Q: What is the target?

A: SigV, a bacterial sigma factor that helps RNA polymerase recognize promoters.

Q: Where is the site?

A: On a mostly helical surface near its C-terminus, mixing greasy and positively charged side chains.

Q: The target sequence is: MIMNVYLVYQKYNKDFVSFAKSITYNEDRAVDLVQDTYVAALEREEIFANMNEYQIKGWFFTTIKNKNIDNIRKQAKLTYLENDEIFEGYGDFEESAVIRILLEKLPPNNRRVLLLKYKMSLNSSEIGKILGISPSTVRSRLSASLKILKNRLWEE

The starting design, a 92-residue minibinder, is: DDDDDDDEEKLKRYIRKMEELLEELEKLKEEGTDDLDEVDDLADEMLSVLLEMIYNVDDDEDRKYAKEVRRILDEFIEVYDELFKEIERRER

Structure prediction before any mutation:
Amino acid sequence: MIMNVYLVYQKYNKDFVSFAKSITYNEDRAVDLVQDTYVAALEREEIFANMNEYQIKGWFFTTIKNKNIDNIRKQAKLTYLENDEIFEGYGDFEESAVIRILLEKLPPNNRRVLLLKYKMSLNSSEIGKILGISPSTVRSRLSASLKILKNRLWEE
Amino acid sequence: DDDDDDDEEKLKRYIRKMEELLEELEKLKEEGTDDLDEVDDLADEMLSVLLEMIYNVDDDEDRKYAKEVRRILDEFIEVYDELFKEIERRER
Repeated sequence: MIMNVYLVYQKYNKDFVSFAKSITYNEDRAVDLVQDTYVAALEREEIFANMNEYQIKGWFFTTIKNKNIDNIRKQAKLTYLENDEIFEGYGDFEESAVIRILLEKLPPNNRRVLLLKYKMSLNSSEIGKILGISPSTVRSRLSASLKILKNRLWEE
Repeated sequence: DDDDDDDEEKLKRYIRKMEELLEELEKLKEEGTDDLDEVDDLADEMLSVLLEMIYNVDDDEDRKYAKEVRRILDEFIEVYDELFKEIERRER
């Protein structure tokens, strides 16, 4: 049980940190957020007893998202953040070879939206809250990503 | 995994699914939908189908159906963008 949570944390740590960097706008906060999520997993080991590796991974992303939403609300009282710099720490996502190949071909901003849609099944409003951008921007980035994928079908 | 015999059938299944997603999106446009979650779900499914198709189907098979896939994607993207513009107008 706990070994599975540890293995998921270790195997996907880069993906968790990359995701957290994309939504916290701060590398140190991203590392802390991922570590806080692992601590939360250890405190609630019983919920993972019947989960497979991918369900545990999904729980990590969801929990990182929820913790960051709380941080965004606190930060929104103090400052407004422009979203362009949220994307600087975009790292590799190693869930599958297909995802990795396509993500390498996309602009970082679009890649982040695709990660959240593909891996977390989030709608544009939820992604916007996580990334600190409008739902309109999320939808625009998805549309641009589909256009890029369309063009890649021929360049193989 | 499944190799040569499945690739053309896999591609045809992906294309049929893409057509279904386009038809659903066109239906939402004709109905004048305000349900953005449903539109987002269709876009998410289209993305998933594209990713699976690109990974699972050889380049030669992709070229056989390239024109149809591009047509479906162009139409889907156009309808999606039009609904997106309508949403922006309503937010005002």

How are replacements judged?

A: Every structure and binding outcome here is computed from models of the complex, not measured. Each variant is built from, and compared with, the current lead.

Q: In the binder's second helix, D40 hydrogen-bonds to target S124 and forms a salt bridge with R139, while L47 rests on target L114 and L146. Is D40S with L47Y an upgrade?

A: No, a large predicted downgrade, with no reliable bound arrangement. Serine gives up the charge, and tyrosine may crowd the greasy patch; either could be responsible.

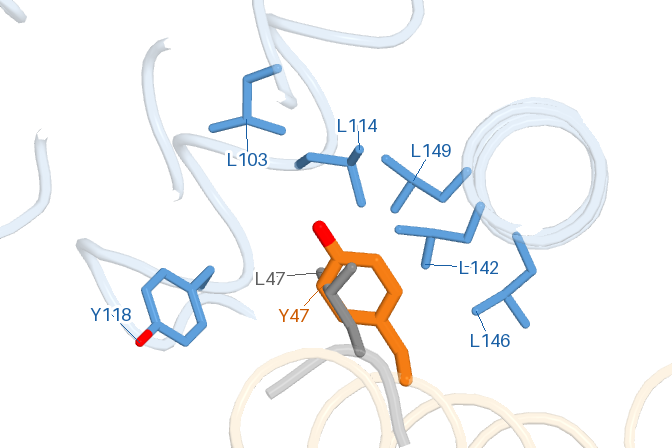
L47Y near target L114 and L146, with the old side chain gray, the new one orange and target residues blue. Each close-up shows one of several predicted models, with close polar atoms joined by dashes; some don't hold up in repeat predictions, and the text doesn't count them.

Q: In the binder's third helix, F76 grazes target L146 and F84 lies against S136, R139 and S140. Would L47N, F76D and F84W together make binding worse or better?

A: Far worse, by prediction, and the binder's placement becomes uncertain. Polar groups at 47 and 76 probably suit the target's leucines poorly, though tryptophan's bulk may contribute.

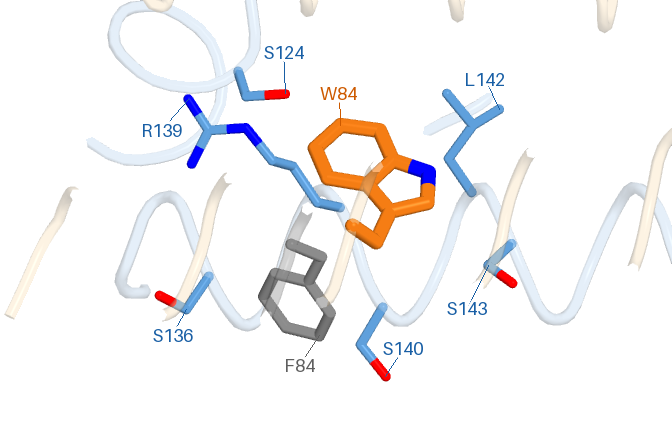
F84W near target S136, R139 and S140, overlaid on the earlier pose.

Q: Does pairing D40T with F76Q, at those same contacts, gain or lose affinity?

A: It loses predicted affinity, and no dependable pose emerges. Threonine can hydrogen-bond but cannot balance the charge of target R139; glutamine's share is unknown.

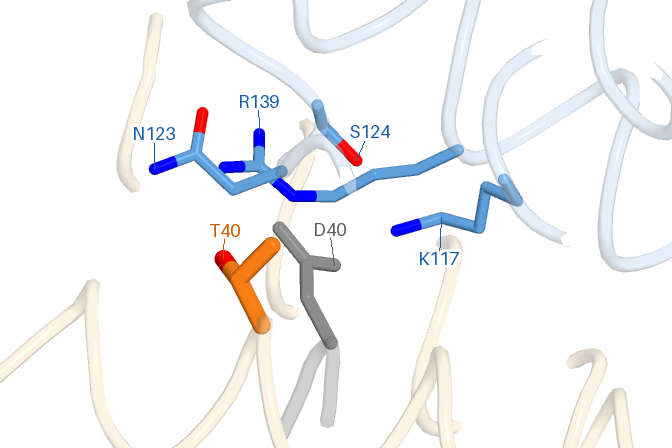
D40T near target S124 and R139, overlaid on the earlier pose.

Q: Binder D59 has no lasting target contact. Is D59H with D40Y a neutral change?

A: No, it is predicted to be highly detrimental, leaving the docking unresolved. Exchanging the small acid at 40 for a large ring is the likelier cause.

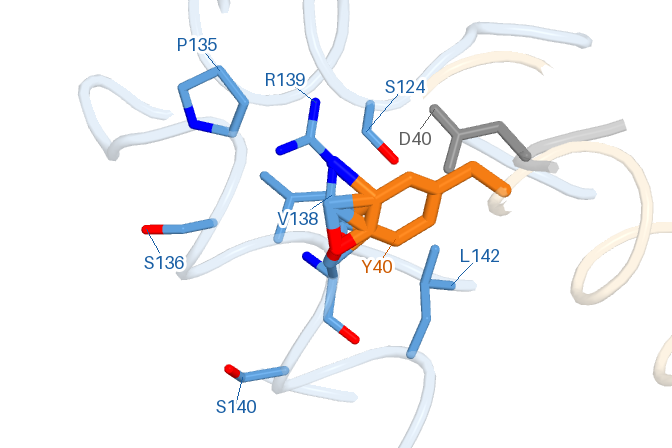
D40Y near target S124, R139 and L142.

Q: Binder R70 leans on target K150. Is R70A with D40R likely to hurt the interaction?

A: Yes, it likely hurts badly; the models settle on no clear pose. Arginine at 40 could repel target R139. Every D40 replacement fares poorly, suggesting the acid matters, though none is tested alone.

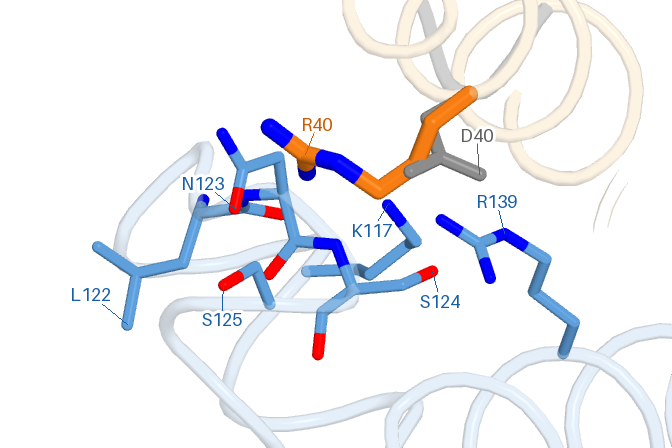
D40R near target S124 and R139, overlaid on the earlier pose.

Q: Binder A66 touches target W154, near the R70 contact with K150. Is A66R with R70I an upgrade?

A: No, a predicted downgrade. R66 hydrogen-bonds to the W154 backbone and pairs with target E156, while I70 touches K150 and W154. These added contacts don't explain the decline.

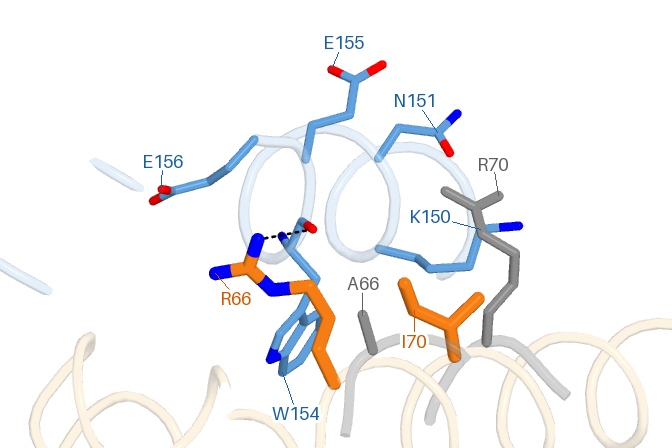
A66R and R70I near target K150, W154 and E156.

Q: Binder L36 and F84 both press against target R139. Would L36I with F84R make binding worse or better?

A: Far better, by prediction, and this becomes the current lead. I36 keeps its contact, and R84 lies along R139 and S140. Binder Y80 leaves R139, while new salt bridges join binder E88 to R139 and binder R63 to target E156. A flexible, polar side chain at 84 may let E88 reach its partner, but neither replacement is isolated.

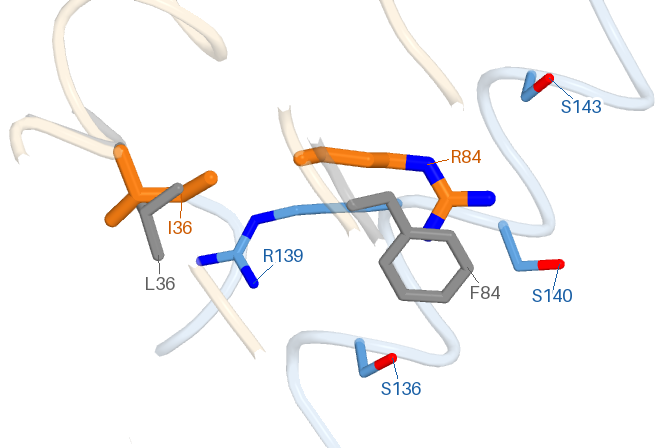
L36I and F84R near target S136, R139 and S140.

Q: Binder D60 is clear of the target, L73 touches target K150, and R84 meets R139 and S140. Do D60K, L73I and R84W gain or lose affinity?

A: They lose much predicted affinity. K60 stays clear and I73 keeps K150, but W84 holds only R139. Despite new hydrogen bonds near target N123 and S124, binder I36 and D40 lose R139, salt bridge included. The bulky ring may displace that arginine.

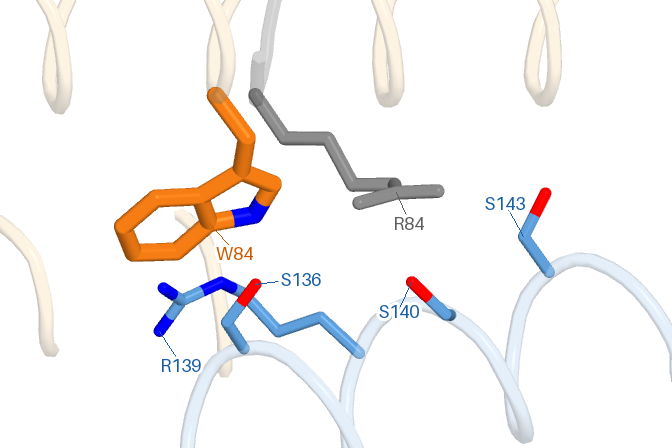
R84W near target R139 and S140.

Q: Binder I36 touches target R139; D81 hydrogen-bonds to target S143 and pairs with K147. Is I36D with D81Q neutral?

A: No, it is strongly detrimental in the models, which find no convincing pose. Glutamine cannot form the salt bridge, and aspartate removes greasy packing, so an extra acid near R139 apparently does not compensate.

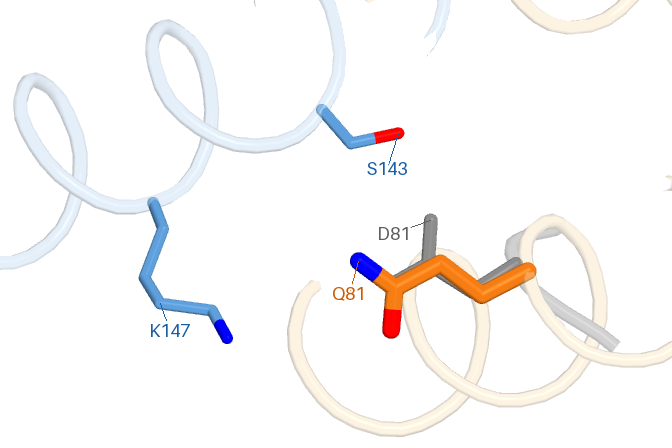
D81Q near target S143 and K147.

Q: Binder A66 touches target W154, and R70 now touches both K150 and W154. Is A66R with R70Q likely to hurt?

A: No, the predicted interaction stays about the same, so the current lead stands. Both new residues keep those contacts; binder L47 gains target L142, and R63 loses E156. Glutamine may suit this polar edge better than isoleucine, although the earlier variant had a different parent.

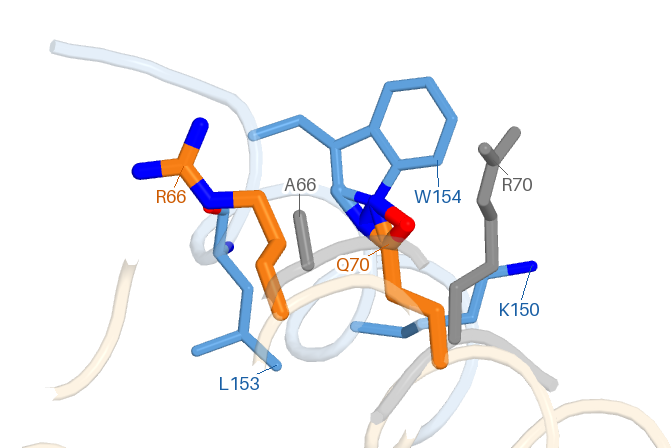
A66R and R70Q near target K150 and W154.

Q: Binder I54 nestles against target L102 and L153, and A66 against W154. Is I54V with A66K an upgrade?

A: Yes, a predicted upgrade, and it is carried forward. Both positions keep their partners. Binder R70 gains hydrogen bonds to the backbone of target K150 and L153, and D59 reaches W154, while R63 loses E156. The smaller valine may let the helices settle closer, or lysine may cover the tryptophan better.

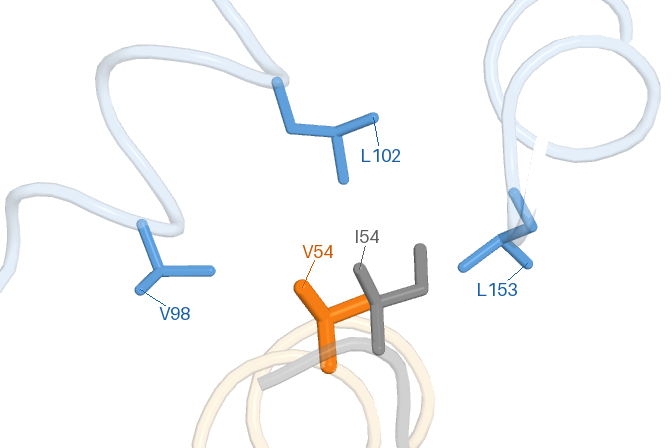
I54V near target V98, L102 and L153.

Q: Binder Y55 rests on target I99, while M46 and D62 make no stable contact. Would M46F, Y55K and D62R make binding worse or better?

A: Better, by prediction, so all three join the current lead. K55 keeps I99, presumably through its carbon chain, F46 stays off the target, and R62 brushes L153 and W154. Binder E52 now hydrogen-bonds to target Y118, and R63 to the W154 backbone. Those bonds may outweigh lost packing on L153 and W154, but no single replacement can be credited.

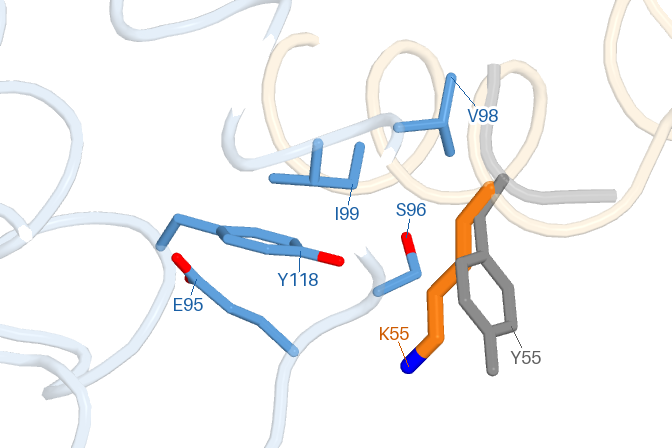
Y55K near target V98, I99 and Y118.

Q: Binder D44 forms a salt bridge with target K117, and L51 sits against I99 and Y118. Does D44Q with L51K gain or lose affinity?

A: It loses a great deal of predicted affinity. Q44 only skims K117, S121 and L122. K51 keeps its neighbors but brings charge to a greasy spot, and binder E52 and K55 lose their contacts. Both replacements plausibly cost something.

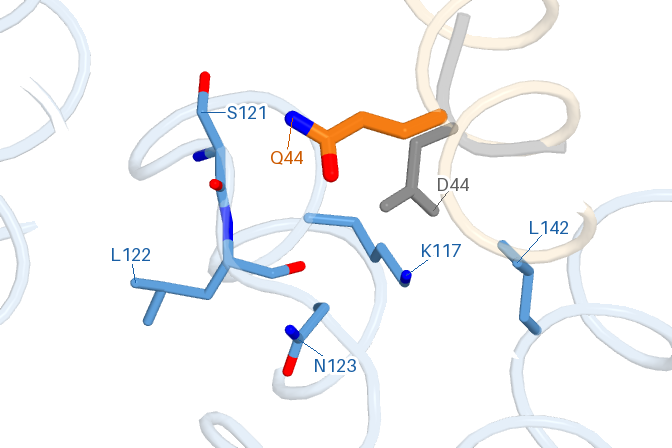
D44Q near target K117, S121 and L122.

Q: Binder A43 grazes target L142, and I77 lies on L146 and K147. Is A43G with I77V neutral?

A: Yes, predicted neutral, and it is not kept. Both smaller residues retain their contacts, while binder L73 gains target L146 and Y80 gains R139. Neighbors may make up for the lost bulk.

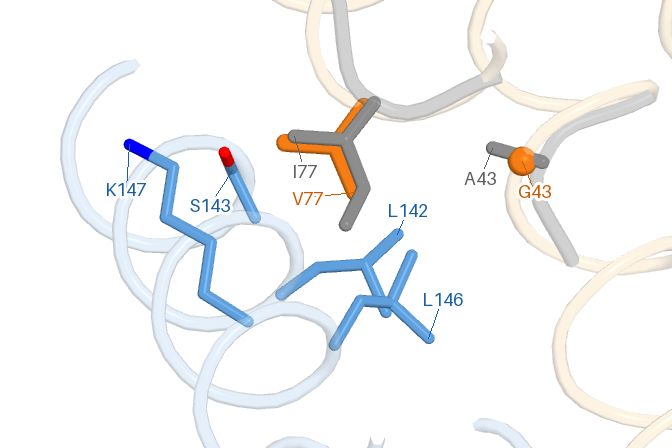
A43G and I77V near target L142, L146 and K147.

Q: Binder L51 meets target I99 and Y118; E88 hydrogen-bonds to target S136 and pairs with R139. Is L51P with E88Q likely to hurt?

A: Yes, it likely hurts severely. Q88 keeps the hydrogen bond but loses the salt bridge. P51 trades Y118 for L102, binder E52 loses Y118, and V54 and K55 leave I99. Proline probably distorts the helix, and the missing charge may add to the damage.

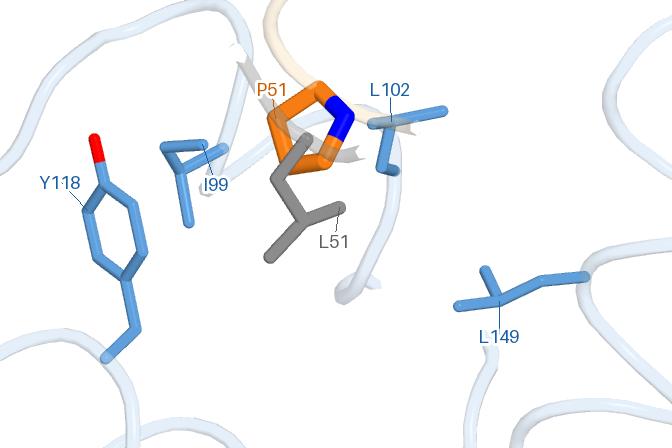
L51P near target I99, L102 and Y118.

Q: Binder K66 touches target W154, Y80 covers L142 and S143, and A43 skims L142. Are A43G, K66E and Y80F an upgrade?

A: No, more of a sidegrade by prediction, so none is adopted. All three keep their contacts. Binder L73 gains target L146, while R70 loses W154 and its bond to the K150 backbone. Neither the positive charge at 66 nor the hydroxyl at 80 appears essential.

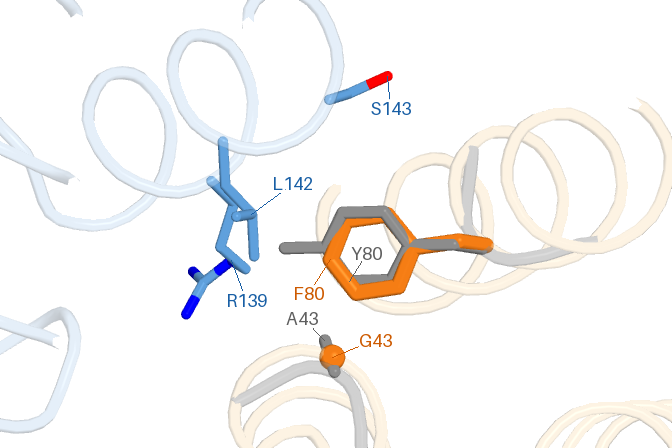
A43G and Y80F near target R139, L142 and S143.

Q: Binder S48 lightly touches target Y118. Would S48I, with I77V and Y80F at the contacts just described, make binding worse or better?

A: Neither, by prediction, and the current lead remains. I48 still only brushes Y118, V77 keeps L146 and K147, F80 adds R139, and binder L73 reaches L146. Position 48 seems too peripheral for extra grease to matter.

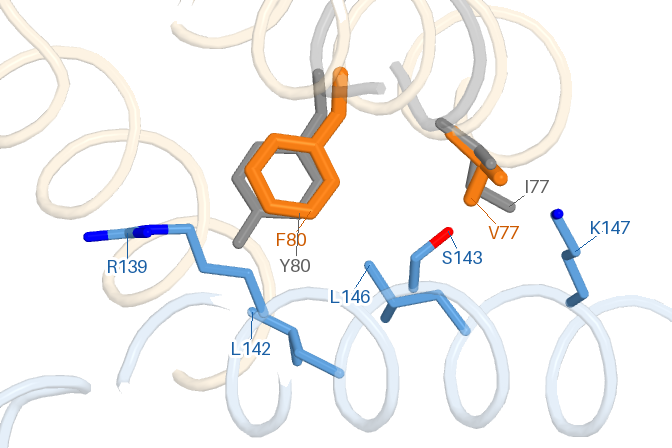
I77V and Y80F near target R139, L142, L146 and K147.

Q: Which design is best overall?

A: The one carrying L36I, M46F, I54V, Y55K, D62R, A66K and F84R, predicted to bind far better than the start, with a confidently modelled interface.

Its sequence is: DDDDDDDEEKLKRYIRKMEELLEELEKLKEEGTDDIDEVDDLADEFLSVLLEMVKNVDDDERRKYKKEVRRILDEFIEVYDELRKEIERRER

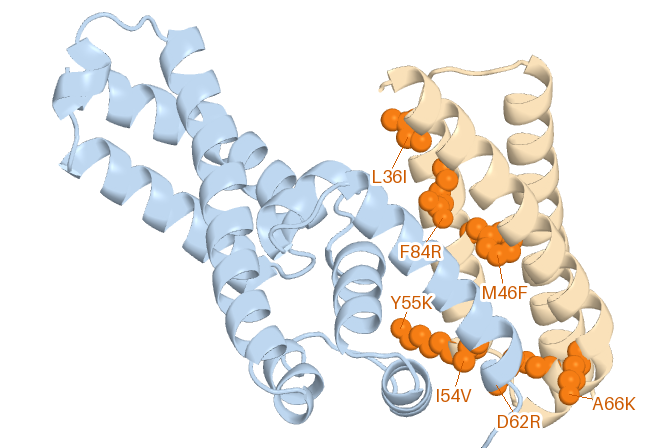
The final complex, with the target pale blue, the binder pale orange and side chains differing from the start as orange spheres.

Q: What does this target want from a binder?

A: The predictions favor acids facing its positive charges: binder D40 and E88 at target R139, D44 at K117, D74 at K150 and D81 at K147. Between them, they favor greasy side chains: binder L47 on target L114, L51 and V54 around I99, I77 on L146, and an aromatic ring at 80 on L142. At the edges, they favor binder I36 and R84 beside target R139, E52 bonding to Y118, and long polar residues at 63 and 70 near W154.

Positions 43, 48 and 66 look tolerant, as do valine at 77 and phenylalanine at 80. The models discourage removing the interface acids, making position 47 polar or bulky, placing charge or proline at 51, and putting tryptophan at 84. Since replacements always come in groups, each preference remains an inference.